Antibody replacements against a Nocardioides DUF3263 protein

The target is a DUF3263 domain-containing protein from Nocardioides: MTRSGPISPRDLSCRLGLPDRLAAVVTAREDEQDVRVRAGVSSLELTYRRGLTLGALEAYAEDLESLGWPIPREILQDIRLRRALLAAPMAYAPDKRA

The starting antibody Fv, numbered sequentially along its heavy (H:) and light (L:) chains, is: VH: EVQLVESGGGLIQPGGSLRLSCVVSGFTLSSYGMSWIRQAPGKGLEWVSVIDSKDKTKYADSVKGRFTISRDSSQNTLYLQMNSLRAEDTAVYYCARPEGGGLAWGQGTLVTVSS VL: DIQMTQSPSPLSASVGDRVTITCQASQDIFNYLNWYQQKPGKAPKLLIHDADTLQAGVPSRFSGSGSGTDFTFTISSLQPEDIATYYCQQRFDFPLTFGGGTKVEIK

Co-folded model of the target and the binder:
């Protein structure tokens, strides 16, 4: 079963917890995928969306850890991958040569 | 060896107060989200409260404003302060710690609230 | 709150029977579902966590399956020491909630 639509800003302000964190991960992944498949997307736009997804993943993992719940391996691997992608300097840092 | 030992239960009149203790060993208390869970005689299990490793707390609606979870990590002890006790608070109270994706439980302490 | 509906309750079976207990959540809880065994006068004991992961030291006759809203707990060959009440519990959201329990008795 998929979750219905993105959680609204009002819903986020009224309820915070593990389901809200997971919903934020799902939404950020979907938004990133939508940008990635569009013609003409810039590398900066995609990097921005990847940062948002990483932030959502890290927030979810931190809440699980603070409660003592295990972090799913898929979540940990996704965090590591996105940290590596966002740390890749030469692909997305052209102005250091100017 | 992980151990959780509850104490402090007893007989109390409605409106009274009682503090439960859970002394732990075999792990670092402050590293885990610790819970209290209760079971009324002959009934099912009801989660009561949690304190996480950052001291954030949550409470069941039935106990909000009356119960306070806390801990003293230097004494490896989790507490549940129970105020304004009611007959429906009568239960065995367990402390619990995450164990994988589930919970490891102490043996419980009985609280009886009766006139 | 997430409601957990557990059936059957109670359950009578003979030694050697396959016993099946079901648990239904009122909403999707993914695989965040645990099973506990409780014997009279004792604390609950974790048997299975995250729907299908057997806790260390738990006999292999116990198993779990399911995801989403529908979960199953199975004892493949009931033994006399398995007389107990069994509870499902979700850990997707607070408050943590439990099924009503299934008391398993030997005929």
């Amino acid at each position: 079963m998929t979750r219905s639509g993105p959680i609204s800003p009002r819903d986020l302000s009224c309820r915070l917890g593990l389901p809200d964190r997971l919903a934020a991960v799902v939404t950020a992944r979907e938004d990133e995928q939508d940008v990635r498949v569009r013609a003409g997307v810039s590398s900066l736009e995609l990097t921005y969306r990847r940062g948002l997804t990483l932030g959502a993943l890290e927030a979810y993992a931190e809440d699980l850890e603070s409660l003592g719940w295990p972090i799913p391996r898929e979540i940990l691997q996704d965090i590591r991958l996105r940290r590596a992608l966002l740390a890749a300097p030469m692909a997305y840092a052209p102005d250091k040569r100017a | 060896e992980v151990q959780l030992v509850e104490s402090g239960g007893g007989l109390i009149q409605p409106g009274g107060s009682l503090r439960l203790s859970c002394v732990v060993s075999g792990f670092t208390l402050s590293s885990y989200g610790m819970s209290w869970i209760r079971q009324a005689p002959g009934k099912g299990l009801e989660w009561v409260s949690v304190i996480d490793s950052k001291d954030k707390t949550k409470y069941a609606d039935s106990v909000k404003g009356r119960f306070t979870i806390s801990r003293d990590s230097s004494q490896n002890t989790l507490y549940l302060q129970m105020n304004s006790l009611r007959a429906e608070d009568t239960a065995v109270y367990y402390c619990a710690r995450p164990e994988g994706g589930g919970l490891a439980w102490g043996q419980g302490t009985l609280v009886t609230v009766s006139s | 709150d997430i409601q957990m509906t557990q059936s059957p309750s109670p359950l009578s079976a003979s030694v050697g029977d396959r016993v099946t207990i079901t648990c239904q959540a009122s909403q999707d809880i993914f695989n965040y579902l645990n099973w506990y065994q409780q014997k009279p006068g004792k604390a609950p004991k974790l048997l299975i966590h995250d729907a299908d992961t057997l806790q260390a030291g738990v006999p292999s006759r116990f198993s779990g399956s399911g995801s989403g809203t529908d979960f199953t707990f199975t004892i493949s060959s009931l033994q006399p020491e398995d007389i107990a009440t069994y509870y499902c519990q979700q850990r997707f959201d607070f408050p943590l909630t439990f099924g009503g329990g299934t008391k398993v008795e030997i005929k």

All structures and binding effects described here are computed predictions, not laboratory measurements.

The first mutant, H:p.Pro98Arg/L:p.Phe94Tyr, is compared with the starting design as the reference. H:Pro98 in CDR-H3 rests against target Gly68 and Trp69, and L:Phe94 in CDR-L3 against target Leu67. Is this mutant expected to bind worse?

Yes, far worse, and neither replacement is kept. No reliable complex emerges, so the new contacts are unknown. A long, charged arginine may fit poorly where a compact proline meets the target's tryptophan, but this pair alone cannot separate the two effects.

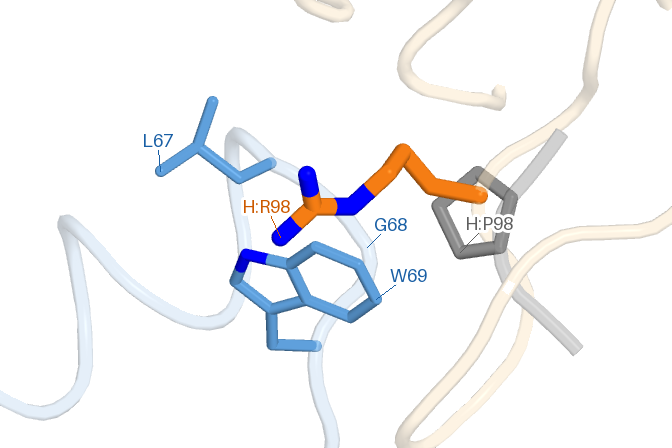
H:p.Pro98Arg is overlaid on the reference pose, with the old side chain gray, the new one orange, and target Leu67, Gly68 and Trp69 blue. Each close-up shows one of several predicted models, with close polar atoms joined by dashes; a bond that most other predictions lack is treated as absent in the text.

In CDR-H1, H:Gly33 makes a backbone hydrogen bond with target Leu67, while L:Arg91 in CDR-L3 lies against target Trp69. What is the predicted binding consequence of H:p.Gly33Ala/L:p.Arg91Asn?

Greatly reduced binding is predicted, and the reference stands. The antibody's placement becomes uncertain. Even a methyl group might crowd the close approach of the two backbones, and asparagine may be too short to cover the indole ring as arginine does.

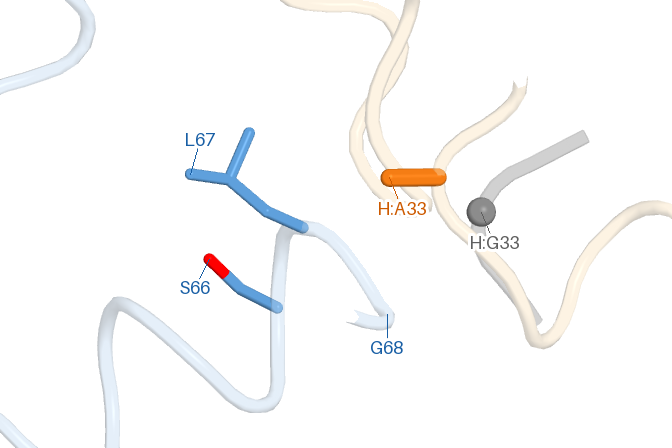
H:p.Gly33Ala is shown with target Ser66, Leu67 and Gly68.

The mutant H:p.Tyr32Arg/L:p.Phe30Trp changes the first CDR of each chain. H:Tyr32 only grazes target Ser66 and Leu67, whereas L:Phe30 sits against target Leu22. Would this be a gain or a loss for predicted binding?

A loss, so both replacements are dropped. H:Arg32 grazes the same residues plus target Gly68, and L:Trp30 still meets target Leu22. Such similar contacts do not explain the decline.

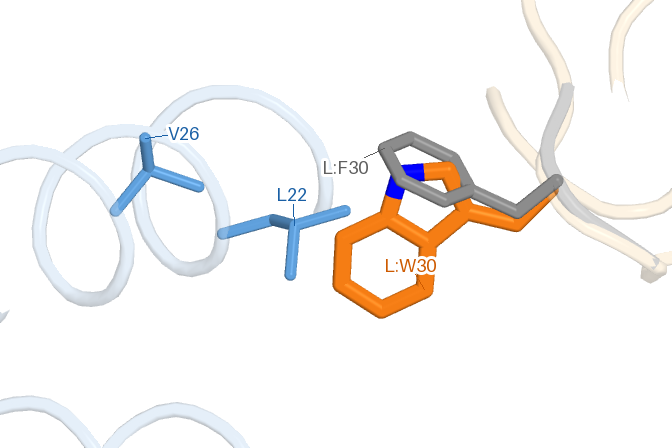
L:p.Phe30Trp is shown near target Leu22 and Val26, with the reference overlaid on the mutant's pose.

H:Val50 in CDR-H2 makes only faint contact with target Leu67. The mutant H:p.Val50Phe/L:p.Phe30Leu enlarges it and removes the aromatic ring beside target Leu22. Is it predicted to bind more strongly?

No, it is predicted to bind far more weakly, and the reference is unchanged. There is no dependable structure to inspect. One possibility is that a phenyl ring needs more room than H:Val50 leaves and pushes the target away.

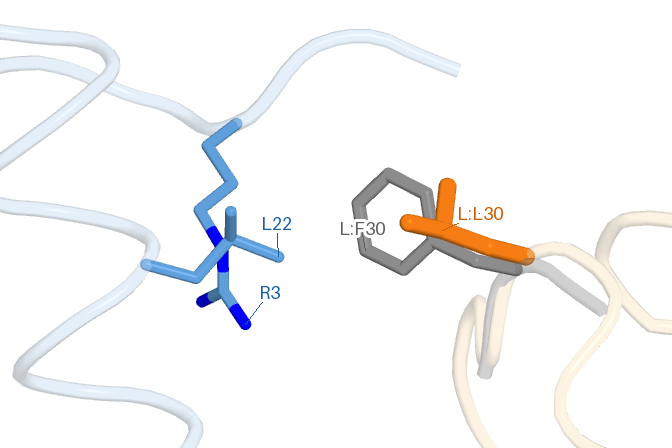
L:p.Phe30Leu is overlaid on the reference pose beside target Arg3 and Leu22.

The mutant L:p.Phe30Leu/L:p.Phe94Tyr combines replacements of the two phenylalanines that touch target Leu22 and Leu67, respectively. Is it expected to bind worse?

No, better, and it becomes the reference, carrying both replacements forward. L:Leu30 now only brushes target Leu22. L:Tyr94 keeps the contact with target Leu67, reaches Leu18 and forms a hydrogen bond to Trp69. Tyrosine plausibly suits this spot because its ring preserves the nonpolar packing while its hydroxyl finds a polar partner, although neither replacement is tested alone. Since both are tolerated here, H:p.Pro98Arg and H:p.Val50Phe become the likelier causes of the losses in their respective pairs.

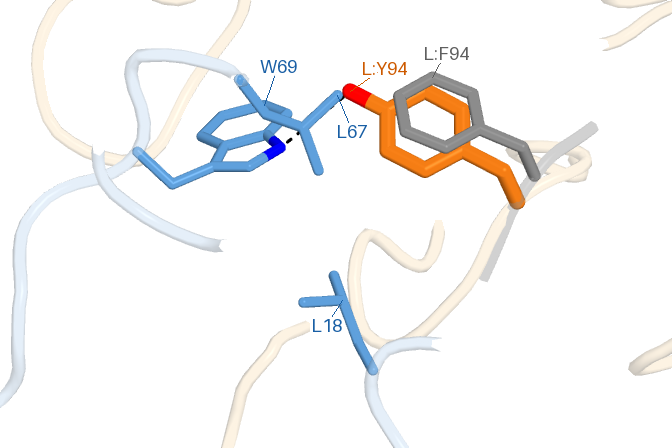
L:p.Phe94Tyr is shown with target Leu18, Leu67 and Trp69.

H:Ser31 in CDR-H1 lies just within reach of target Glu65, and H:Thr57 in CDR-H2 has no consistent contact with the target. What does H:p.Ser31Thr/H:p.Thr57Trp do to predicted binding?

It enhances it, and this mutant is the new reference. H:Thr31 remains marginal beside target Glu65. H:Trp57, however, lies against target Ser8, Arg10 and Asp11, and its backbone forms hydrogen bonds with the backbone of target Arg10 and Leu12. Neighbouring H:Lys56 also comes to rest on target Arg10 and Leu12, despite approaching the like charge of Arg15. The likely benefit is an additional attachment along this target loop, with a broad ring supporting the paired backbones. A contribution from H:Thr31 cannot be excluded.

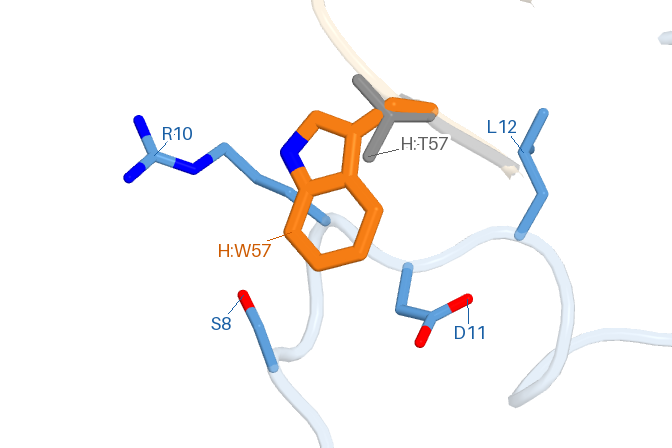
H:p.Thr57Trp is shown with target Ser8, Arg10, Asp11 and Leu12, with the earlier antibody overlaid on the mutant's pose.

The mutant H:p.Val50Pro/H:p.Trp57Tyr alters CDR-H2 twice. H:Val50 now lightly touches target Leu12 and Leu67, and H:Trp57 runs along the target from Ser8 to Leu12. Would the pair be a gain or a loss for modelled binding?

A large loss, and neither is retained. No trustworthy binding arrangement is found. Proline removes a backbone hydrogen-bond donor and may distort the strand leading into CDR-H2, whereas tyrosine at least preserves an aromatic ring.

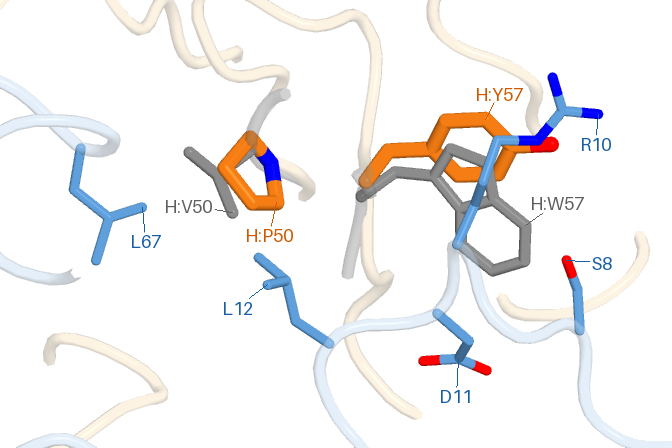
H:p.Val50Pro/H:p.Trp57Tyr is overlaid on the reference pose with target Ser8, Arg10, Asp11, Leu12 and Leu67.

H:Gly101 in CDR-H3 skims target Trp69 and Pro70, while L:Tyr94 touches target Leu67 and hydrogen-bonds to Trp69. Is H:p.Gly101Trp/L:p.Tyr94Ser predicted to bind more strongly?

No, it appears much weaker in the prediction and is set aside. The complex is too uncertain to give contacts. Serine probably cannot span the distance that tyrosine covers, and a bulky tryptophan in place of glycine could crowd or reshape CDR-H3.

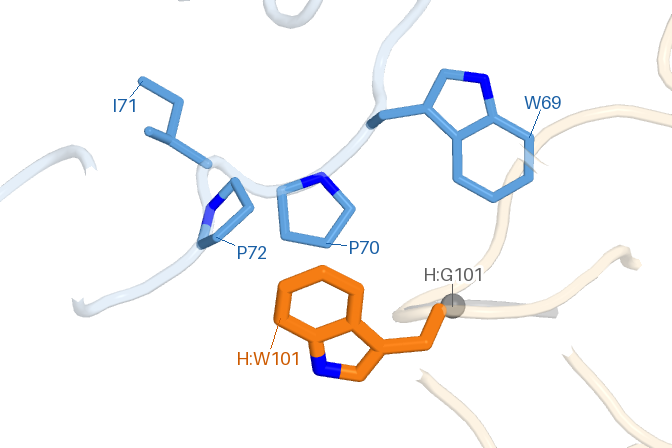
H:p.Gly101Trp is shown with target Trp69, Pro70, Ile71 and Pro72.

L:Tyr32 in CDR-L1 hydrogen-bonds to target Tyr60 in the starting design, but only grazes Tyr60 and Pro72 in the reference. L:Leu96 in CDR-L3 presses against target Trp69. Is L:p.Tyr32Phe/L:p.Leu96Val expected to bind worse?

Yes, much worse, so the reference holds. L:Phe32 settles against target Pro72, but L:Val96 has no lasting target contact. Further away, H:Lys56 loses its packing against target Arg15, and H:Trp57 its packing against target Ser8. The shorter valine may leave a gap beside Trp69 that lets the target shift, though the missing hydroxyl could also matter.

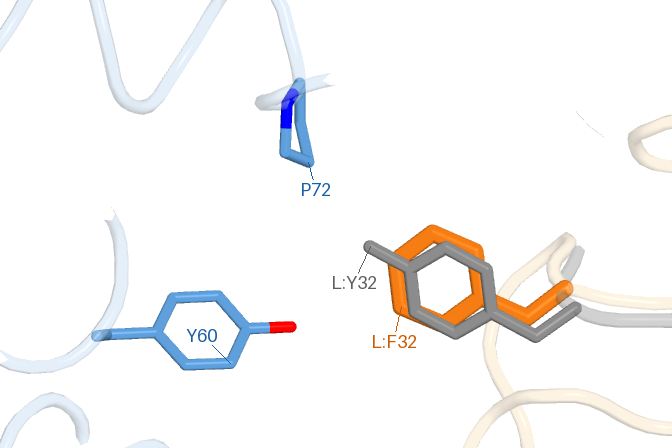
L:p.Tyr32Phe is shown with target Tyr60 and Pro72.

H:Asp52 in CDR-H2 hydrogen-bonds to target Ser66 and contacts both Ser66 and Leu67, the residue whose backbone pairs with H:Gly33. What is the computed binding consequence of H:p.Gly33Val/H:p.Asp52Leu?

Sharply reduced binding is computed, and the mutant is discarded. Its position on the target is unresolved. Leucine cannot supply aspartate's side-chain hydrogen bond, and branched valine may obstruct the backbone pairing. Both mutants that enlarge H:Gly33 fare badly, though each carries a second replacement.

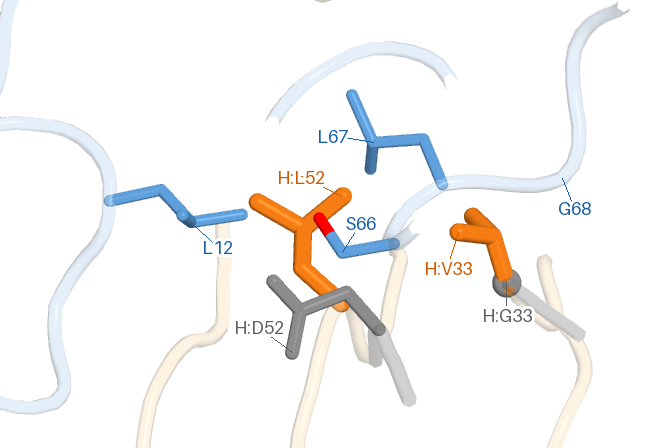
H:p.Gly33Val/H:p.Asp52Leu is overlaid on the reference pose with target Leu12, Ser66, Leu67 and Gly68.

H:Ser53 in CDR-H2 sits against target Ser66 and hydrogen-bonds to its backbone through both main chain and side chain. H:Gly101 is at the fringe of target Trp69 and Pro70. Would H:p.Ser53Asp/H:p.Gly101Glu be a gain or a loss for predicted binding?

A heavy loss, leaving the reference as it is. No convincing complex forms. Aspartate normally cannot donate a hydrogen bond as serine does, and either new carboxylate might have to shed water without finding a compensating partner.

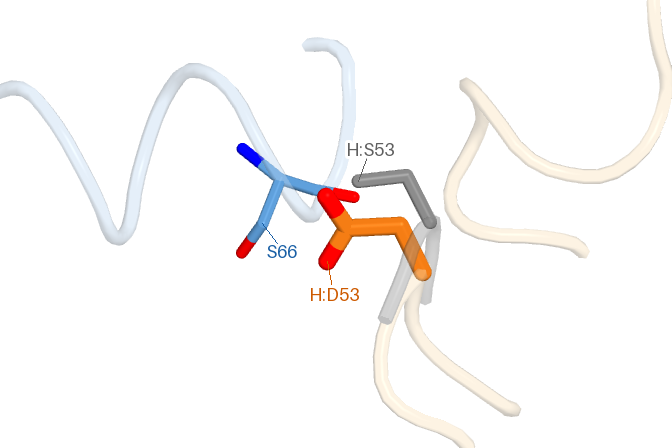
H:p.Ser53Asp is overlaid on the reference pose beside target Ser66.

The mutant H:p.Trp57Phe/L:p.Leu96Arg changes the tryptophan lying on target Ser8, Arg10 and Asp11, together with the leucine against target Trp69. Is it predicted to bind more strongly?

No, far more weakly, and it is not carried forward. Its contacts cannot be assigned reliably. Putting a long, charged arginine into a nonpolar contact seems the more disruptive change, although phenylalanine also offers less surface than tryptophan.

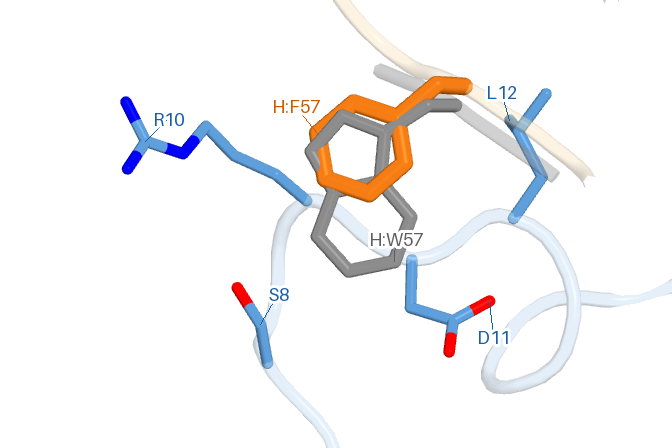
H:p.Trp57Phe is overlaid on the reference pose with target Ser8, Arg10, Asp11 and Leu12.

Next to H:Trp57, whose backbone pairs with target Arg10 and Leu12, H:Lys58 leans on target Leu12. Is H:p.Trp57Tyr/H:p.Lys58Arg expected to bind worse?

No, about equally, and the reference stays. H:Tyr57 preserves both backbone hydrogen bonds, contacts target Arg10 and Asp11, and hydrogen-bonds to Ser8. H:Arg58 still meets target Leu12, and H:Asp52 gains a salt bridge with target Arg15, with no clear net benefit. This part of the target apparently accepts either aromatic residue, which points to proline as the likelier problem in H:p.Val50Pro/H:p.Trp57Tyr.

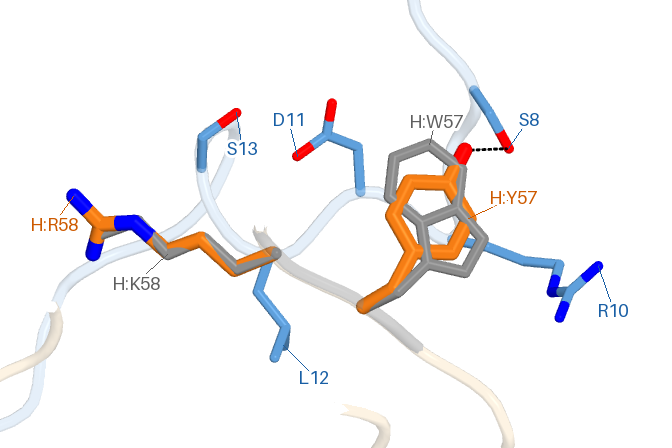
H:p.Trp57Tyr/H:p.Lys58Arg is shown with target Ser8, Arg10, Asp11, Leu12 and Ser13.

The hydroxyl of H:Ser53 bonds to the backbone of target Ser66, and L:Tyr94 engages target Leu67 and Trp69. What does H:p.Ser53Ala/L:p.Tyr94Ser do to predicted binding?

It reduces it greatly, and neither replacement is adopted. H:Ala53 keeps the main-chain hydrogen bond and packing with target Ser66 but loses the side-chain bond. L:Ser94 has no consistent target contact, and H:Lys56 no longer rests on target Arg15. Both mutants containing L:Ser94 do poorly, suggesting that the ring's reach matters, although neither isolates it.

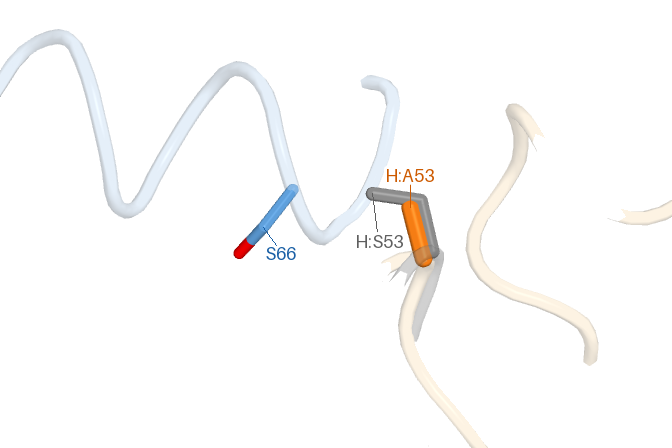
H:p.Ser53Ala is shown beside target Ser66.

H:Gly102 in CDR-H3 just brushes target Trp69, while H:Asp52 contacts target Ser66 and Leu67 and hydrogen-bonds to the serine. Would H:p.Asp52Val/H:p.Gly102Met be a gain or a loss for modelled binding?

A large loss, and the reference is retained. The antibody cannot be placed with any certainty. Valine, like leucine before it, removes the polar group that meets target Ser66, and methionine may crowd CDR-H3 or restrict its shape. Either could be responsible.

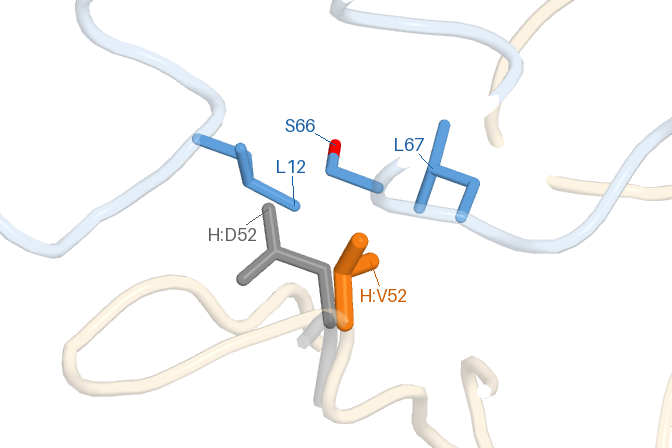
H:p.Asp52Val is overlaid on the reference pose with target Leu12, Ser66 and Leu67.

The best design overall carries H:p.Ser31Thr/H:p.Thr57Trp/L:p.Phe30Leu/L:p.Phe94Tyr. It is predicted to bind better than the starting antibody, and its interface is modelled with confidence.

Its sequence is: VH: EVQLVESGGGLIQPGGSLRLSCVVSGFTLSTYGMSWIRQAPGKGLEWVSVIDSKDKWKYADSVKGRFTISRDSSQNTLYLQMNSLRAEDTAVYYCARPEGGGLAWGQGTLVTVSS VL: DIQMTQSPSPLSASVGDRVTITCQASQDILNYLNWYQQKPGKAPKLLIHDADTLQAGVPSRFSGSGSGTDFTFTISSLQPEDIATYYCQQRFDYPLTFGGGTKVEIK

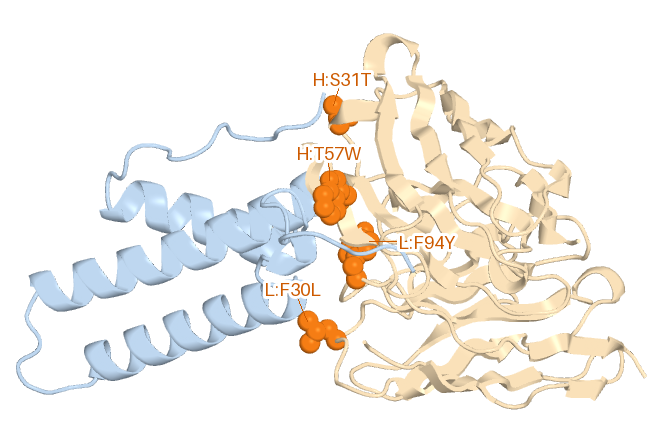
The whole final complex shows the target in pale blue and the antibody in pale orange, with side chains that differ from the start as orange spheres.

The predictions favor a binder that holds the target from Ser66 to Trp69. Small polar side chains at H:Asp52 and H:Ser53 hydrogen-bond to target Ser66, and H:Gly33 pairs with the backbone of target Leu67. H:Pro98, H:Leu103, L:Arg91 and L:Leu96 pack around target Trp69, while L:Tyr94 supplies both a ring for Leu67 and a hydrogen bond for Trp69. Alongside, L:Phe92 covers target Pro19 and Leu22, and L:Asp93 also touches Pro19.

They also favor an attachment along target Ser8 to Leu12, made by backbone pairing and a tryptophan or tyrosine at H:57, with long side chains at H:56 and H:58 resting on target Leu12.

Because every mutant has paired replacements, the things to avoid are inferences. The predictions argue against enlarging the glycines at H:33, H:101 and H:102, placing phenylalanine or proline at H:50, removing the side-chain hydrogen bonds at H:52 and H:53, putting arginine at H:98 or L:96, and shortening L:94 or L:96 until they no longer reach the target.